# Fitting a nanobody around a tryptophan on a PASTA domain

A tryptophan sits on a helix of our target, a PASTA domain-containing protein from Mycobacteroides. Lysine and arginine side chains follow it along the helix, and beta strands lie alongside. The binder facing this surface is a 122-residue nanobody. Every structure and binding change here comes from a computational model judging predicted interfaces, and none is measured.

Target sequence: MRTVATICVVAGLLAGCSTPAAEEGPPTPPGTTVPTVEPGVMPNLAGLQWSDVKPLLRKLGRVNVTTKEVPVNDAEQKSRIVSQDPAAGTHLEPGAKIILTFGT

Starting nanobody: QVQLVESGGGVVQPGRSLRLSCAASGFTGRPLEMGWYRQAPGKQRELVASILTFIGSTNYADSVKGRFTISRDNSKNTMYLQMNSLKPEDTAVYYCATDGYDDEEGELYDHWGQGTQVTVSS

Here is the predicted structure of the unmutated complex.
């Protein structure tokens, strides 16, 4: 079996030349991760949208949630929590009052 | 007691439109999110569209974007789903759903309507 003469061409479109385009992707963008909820401890909800907040509130059990809204200029804050009361890490008793303020 | 009543379902040909309505009543607290879900035979229930009552923000499943529009009446707890350019794959039972706080229990509960059938066939 004879080896076929290989065309090594200037424009090198074919011929099985090696182009190991081991493309390293850009760094993973920083993402808002949904915090782990510990029983009886107020999580950090800042920056989360309702779809992420809702299941966390259910894991907290019996809490009394009130929502507020505040105008924001930053589009990244729209429809997201801009403040919470009580602060993250606060101990929550059953029936604790929670106030969540959303940007609008 | 919370009551959700859907209406507007039916049988239509592909490419036609339907408008679903959901009337919510009996809340002691204000619903926070209202939405439409659908379930086709043999499939899991999926979100179609939702709206946050306190800021009016909407969300849509990719399969319905540009064809379906969720809205609500600002003066009452009624929401609508305008379904345009219907396809056979939109055939499902459509459920109105909402969350809300029970002031006595302090927990966030989901409430569901009975569902309305939408059938898209030629």

Numbering runs sequentially along each chain, with no antibody scheme. The nanobody's binding loops are CDR1, CDR2 and CDR3. Each mutant is made from, and compared with, the best design so far, called the parent.

## Around the target's W50

Binder L52, in CDR2, rests against target W50. What happens to binding when the nanobody carries L52Q?

Prediction: Binding probably deteriorates, so the parent stays. The mutant has no reliable modelled pose. Glutamine's polar amide is likely a poorer partner than leucine for the tryptophan ring.

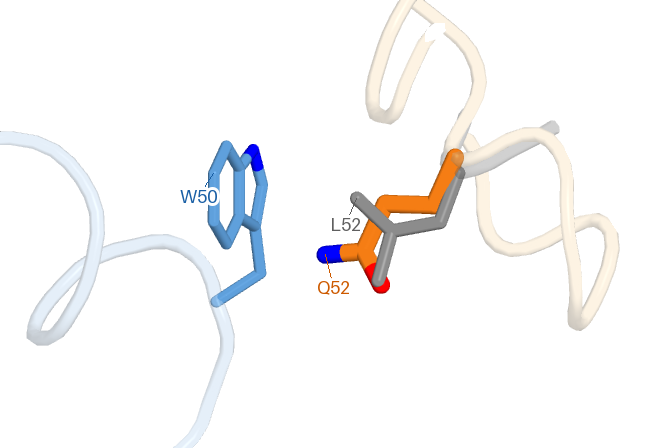
L52Q beside target W50, with the old side chain in gray, the new one in orange and target residues in blue. In every panel, a dashed line is a polar contact in that particular model; a bond that most other predictions lack is treated as absent in the text.

Binder L32, in CDR1, also touches target W50. Does the nanobody bind better with L32F?

Prediction: Yes, far better, and this becomes the parent. F32 keeps the W50 contact and reaches target V65 and T67, while binder Y101 gains a hydrogen bond to the V65 backbone. The larger ring probably fills space between helix and strand.

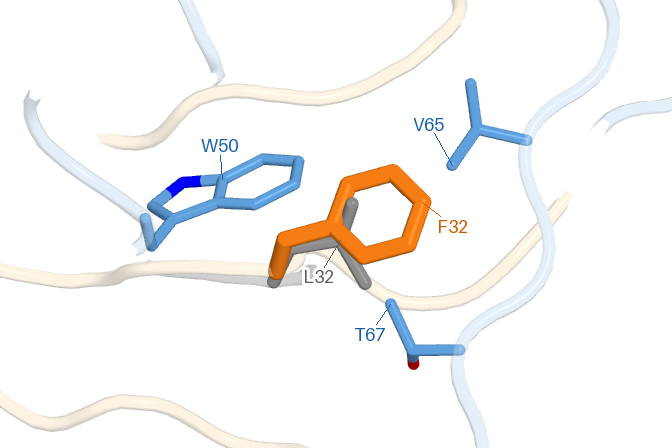
L32F with target W50, V65 and T67.

## The strand edge and the target's S79

Binder Y101 lies against target V63 and V65 and hydrogen bonds to their backbones. Binder S57 grazes target S79, G106 grazes target R62 and V63, and E107 leans on R62. Is binding preserved, improved or reduced following S57T/Y101L/G106Q/E107I?

Prediction: Improved, and all four carry forward. T57 packs against target S79 and hydrogen bonds to it, L101 covers target N64 and V65, Q106 pairs backbone to backbone with V63, and I107 stays on R62. Better packing may offset the tyrosine's lost hydrogen bonds, but no single substitution can take the credit.

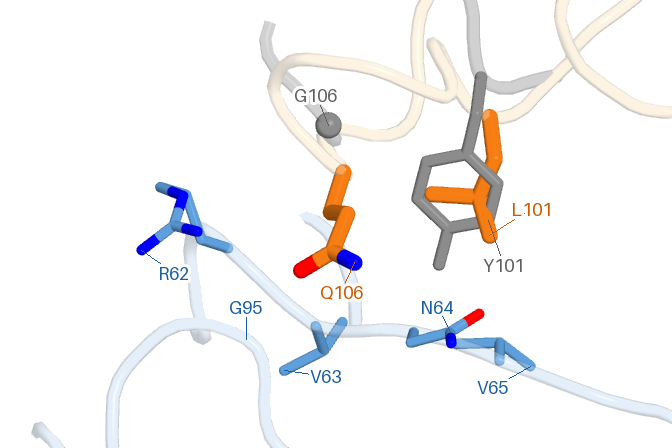
Y101L and G106Q with target R62, V63, N64, V65 and G95.

## Between helix and strands

Binder F54, in CDR2, nestles against target W50, T67 and F102. Does F54T compromise binding?

Prediction: Yes, severely, and the parent keeps F54. No dependable pose emerges. Threonine is probably too small and polar to replace a ring lying between aromatic neighbours.

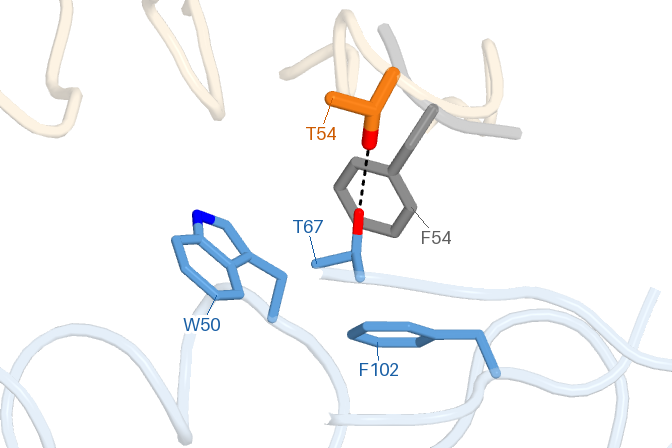
F54T with target W50, T67 and F102.

Besides that F54 patch, binder E33 touches target W50 and forms a salt bridge with target K54. Binder L101 covers target N64 and V65, and L108 lies along the target helix from W50 to R58. Is E33A/F54W/L101F/L108V worth making?

Prediction: Probably not; binding is expected to fall sharply. The model cannot place this mutant with confidence. Removing a salt bridge, shortening a helix contact and enlarging packed side chains could each contribute.

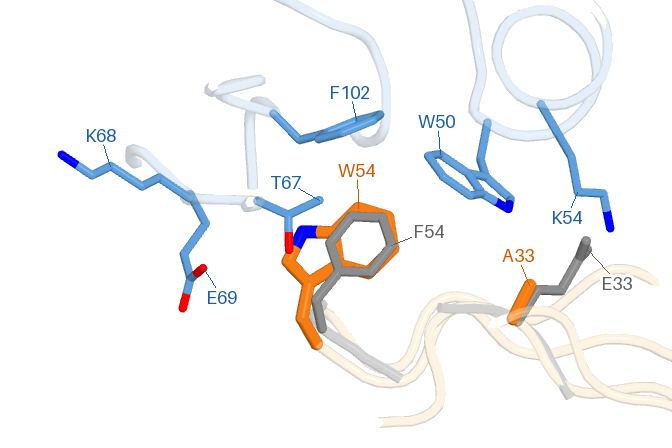
F54W and E33A laid onto the parent's pose, with target W50, K54, T67, K68, E69 and F102.

Binder F32 spans target W50, V65 and T67. Is F32W harmful or helpful to the complex?

Prediction: Very harmful, so F32 stays. There is no trustworthy pose to inspect. Since phenylalanine beats both leucine and tryptophan, the space likely has room for a single ring but not a fused pair.

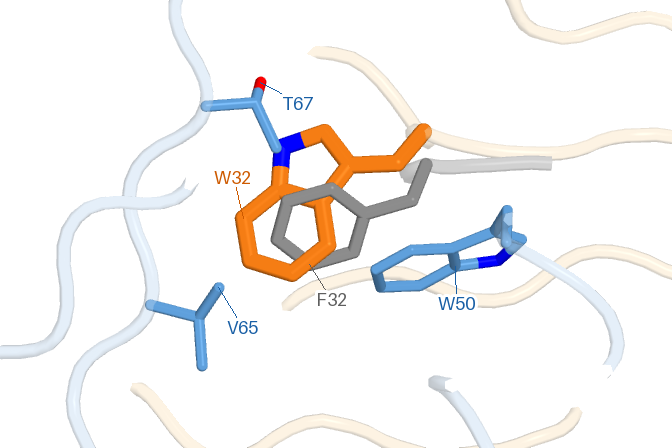
F32W laid onto the parent's pose, with target W50, V65 and T67.

Binder F54 meets target W50, T67 and F102, while binder I107 rests on target R62. What happens to binding with F54L/I107T?

Prediction: It probably deteriorates badly, and the pose becomes uncertain. Leucine is hydrophobic but lacks the flat face that may matter at position 54. The more polar threonine at 107 could share the blame.

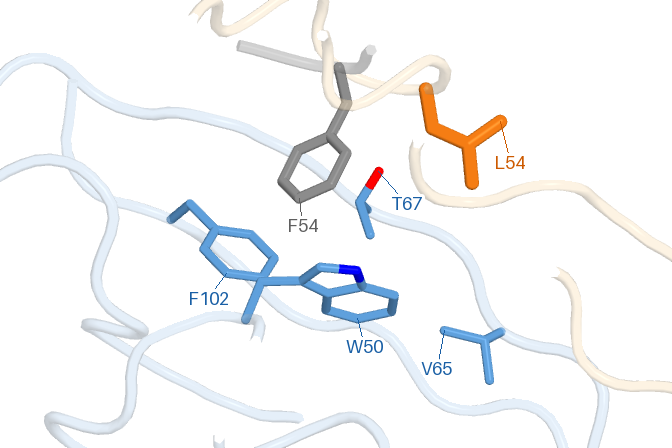
F54L with target W50, V65, T67 and F102.

Histidine puts a different ring where binder F54 meets target W50, T67 and F102. Does the nanobody bind better with F54H?

Prediction: No, far worse, with no convincing placement on the target. Histidine is flat but smaller and more polar, which suggests that this patch needs hydrophobic bulk as well as a ring.

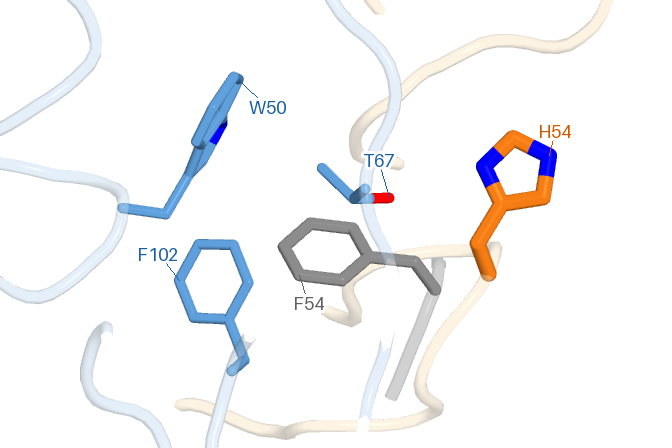
F54H with target W50, T67 and F102.

## The rim near the target's R62 and N64

Binder P31, in CDR1, has no consistent target contact, and the backbone of binder E105, in CDR3, hydrogen bonds to target R62. Is binding preserved, improved or reduced following P31V/E105T?

Prediction: Greatly improved, making this the new parent. V31 still has no consistent contact, T105 only brushes R62, and binder I107 picks up target G61. These contacts do not explain so large a gain. Replacing proline might let CDR1 settle differently, but neither substitution is tested alone.

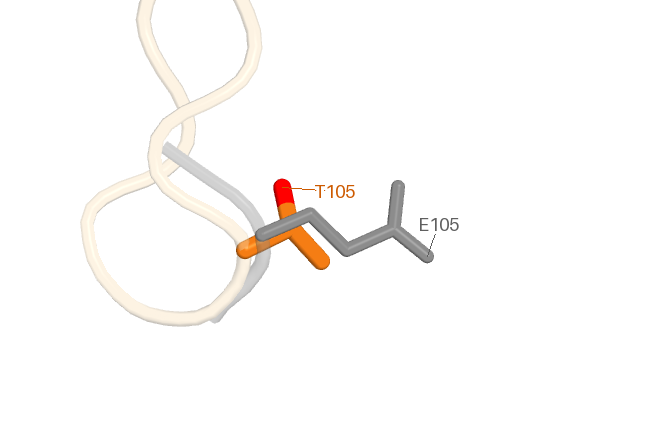
E105T, with the old binder laid onto the new pose and no target residue close enough to draw.

Binder R30 hydrogen bonds to target N64 and the backbone of target V65, while binder N59 makes no lasting contact. Does R30W/N59M compromise binding?

Prediction: Yes, heavily, and the parent stands. The pose shifts, with W30 just skimming target T67 and binder L108 gaining contact with target W50. A rigid, bulky ring may fit poorly at this polar strand edge, though N59M could also contribute.

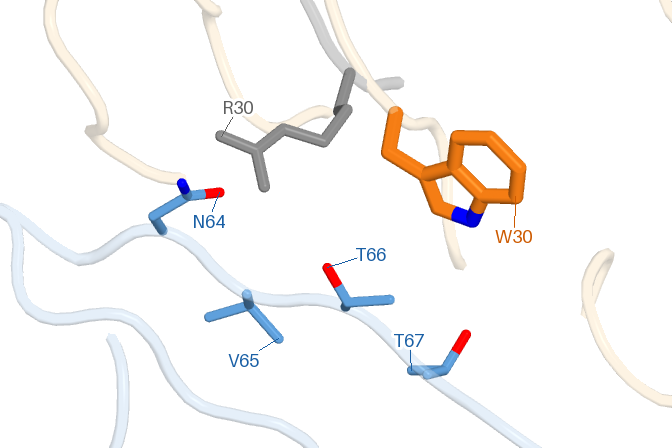
R30W with target N64, V65, T66 and T67.

## The helix face and its charges

Binder D99 hydrogen bonds to target W50 and forms a salt bridge with target K54. Binder F32 covers target W50, V65 and T67, binder F54 now sits on target T67 and F102, and binder G56 has no regular partner. Is F32D/F54Y/G56Y/D99N worth making?

Prediction: Probably not; a steep drop is expected, and no clear pose forms. Aspartate puts a charge into a hydrophobic contact and asparagine cannot form the salt bridge. Both are plausible costs, inseparable here from those of the tyrosines.

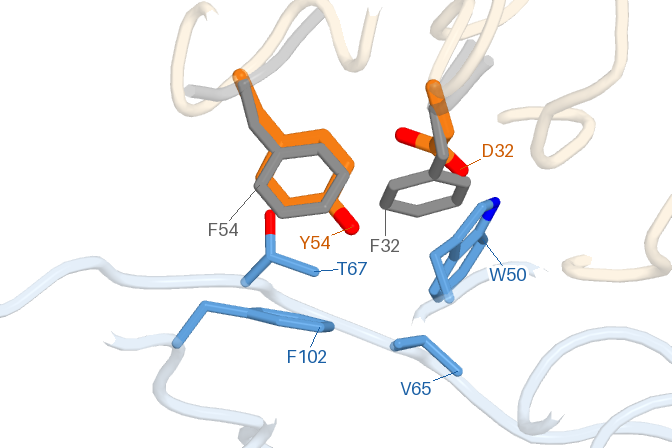
F54Y and F32D with target W50, V65, T67 and F102.

Binder R30 hydrogen bonds to target N64 and V65, and T57 to target S79. Binder D99 holds target W50 and K54, while N59 remains unengaged. Is R30N/T57W/N59Q/D99Y harmful or helpful?

Prediction: Strongly harmful. In a shifted pose, N30 hardly reaches V65, W57 lies on target K78 and S79, and Q59 stays unengaged. Y99 covers target W50, K54 and R58, and binder E33 gains a hydrogen bond to W50, but binder I55, L101 and Q106 lose contacts. The added bulk apparently cannot repay the lost polar pairings.

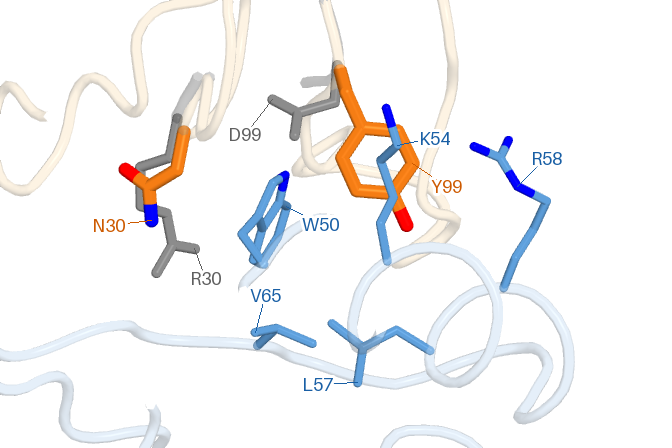
D99Y and R30N, with the old binder laid onto the new pose, beside target W50, K54, L57, R58 and V65.

## Along CDR3

Binder Q106 packs against and hydrogen bonds to target R62, and pairs with the backbone of target V63. Binder R30 holds the neighbouring N64 and V65. What happens to binding with R30T/Q106L?

Prediction: It probably stays level, and the parent is retained. T30 loses touch with the target, while L106 keeps the backbone pairing and contacts target R62, N64 and G95. Binder T105 gains a backbone hydrogen bond to R62 as I107 leaves target G61 and R62. Either the R30 hydrogen bonds are dispensable or the new contacts compensate.

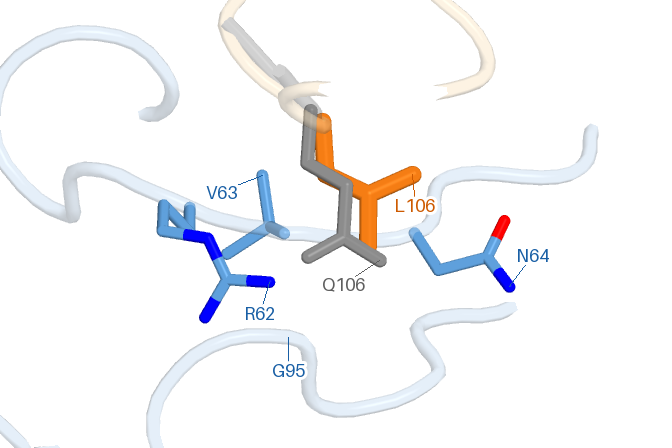
Q106L with target R62, V63, N64 and G95.

Binder I55 touches target E69, S79 and T104. In CDR3, L101 covers target N64 and V65, I107 meets target G61 and R62, and D110 forms a salt bridge with target R58. Does the nanobody bind better with I55V/L101G/I107L/D110E?

Prediction: No, far worse. V55 touches target E69, F102 and T104, and E110 keeps the salt bridge, but the pose shifts. G101 loses contact, L107 moves to the target helix, and binder Q106 lets go of target R62 and V63. A flexible glycine may help unseat CDR3, although its effect is not isolated.

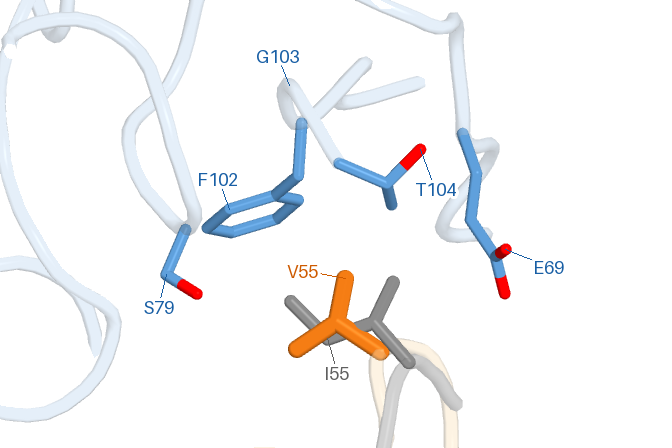
I55V with target E69, S79, F102, G103 and T104.

Binder D103 sits in CDR3 without any persistent target contact. Is binding preserved, improved or reduced following D103I?

Prediction: Preserved, and the parent is unchanged. I103 finds no partner either, though binder R30 gains contact with target T66. This position probably lies too far from the target for its chemistry to matter much.

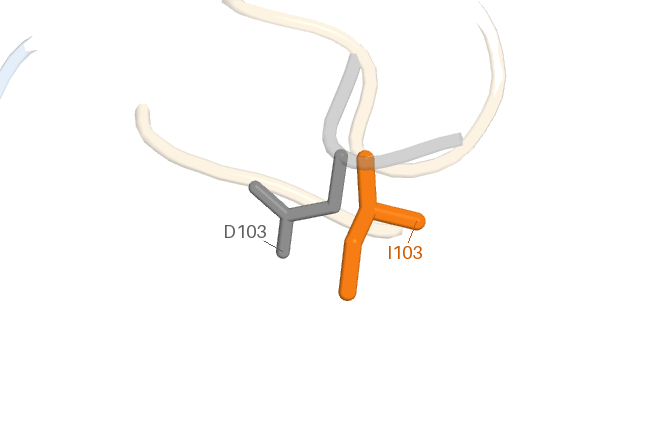
D103I, with no target residue near enough to draw.

## The CDR2 side

Binder F54 presses on target T67 and F102, while binder N59 has no settled contact. Does F54N/N59T compromise binding?

Prediction: Yes, badly. N54 only grazes T67, and T59 brushes target Q49 and S79. As the pose shifts, binder I55 trades S79 for F102, T57 loses its hydrogen bond to S79, and L101 leaves target V65. Loss of the phenyl ring is the likely cause, in line with F54T and F54H.

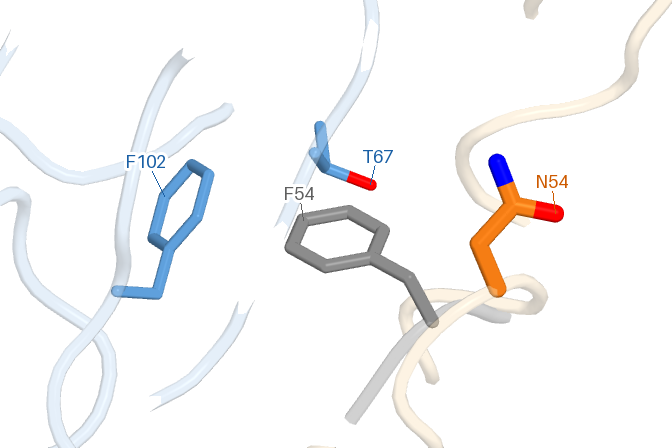
F54N with target T67 and F102.

Binder L52 rests on target W50, and binder D110 pairs with target R58. Is L52W/D110E worth making?

Prediction: Probably not; binding is expected to fall a long way. W52 contacts target Q49, W50 and S79, but binder T57 no longer packs against S79, and E110 scarcely touches R58. Crowding by the tryptophan, the lost salt bridge or both may be responsible.

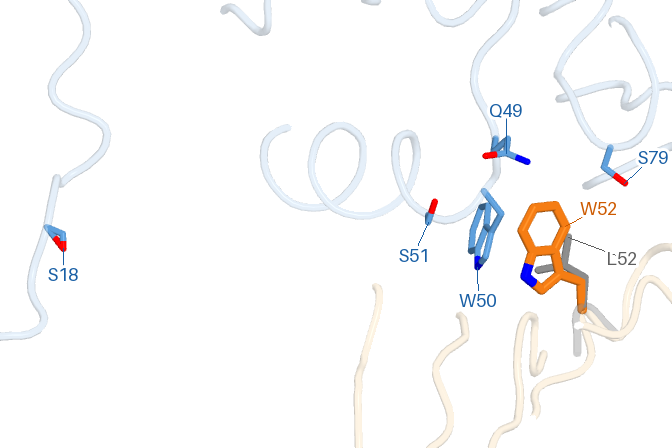
L52W with target S18, Q49, W50, S51 and S79.

## The whole interface

The best design is the parent established by P31V/E105T. It carries P31V/L32F/S57T/Y101L/E105T/G106Q/E107I and is predicted to bind far better than the start, with a confidently modelled interface.

Final nanobody: QVQLVESGGGVVQPGRSLRLSCAASGFTGRVFEMGWYRQAPGKQRELVASILTFIGTTNYADSVKGRFTISRDNSKNTMYLQMNSLKPEDTAVYYCATDGLDDETQILYDHWGQGTQVTVSS

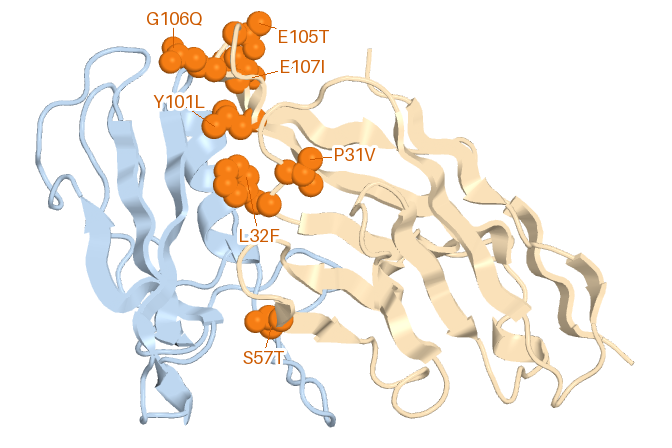
The final complex, with the target in pale blue, the binder in pale orange and side chains that differ from the start as orange spheres.

The predictions favor a closely sized hydrophobic core. Binder F32 bridges target W50 and the strand at V65 and T67, binder L52 flanks W50, and binder F54 covers target T67 and F102, with I55 packing next door. Single substitutions support phenylalanine at 32 and 54 and leucine at 52.

Around that core, the favored design sets acidic side chains against the basic helix: binder E33 and D99 at target K54, and D110 at target R58. Binder T57 offers a small hydrogen bonding group to target S79. In CDR3, L101, I107 and L108 supply aliphatic packing, and position 106 pairs with target V63 through its backbone, whether glutamine or leucine. These preferences are less certain because they come from combined substitutions, as does the benefit of V31 and T105.

The predictions argue against polar replacements in the core, tryptophan at binder position 32, and every tested replacement of F54. Combinations that remove the acids facing the helix, put glycine at 101 or add tryptophan at 30, 52 or 57 also fare poorly. On this target, a larger side chain seems to help only where there is room for it.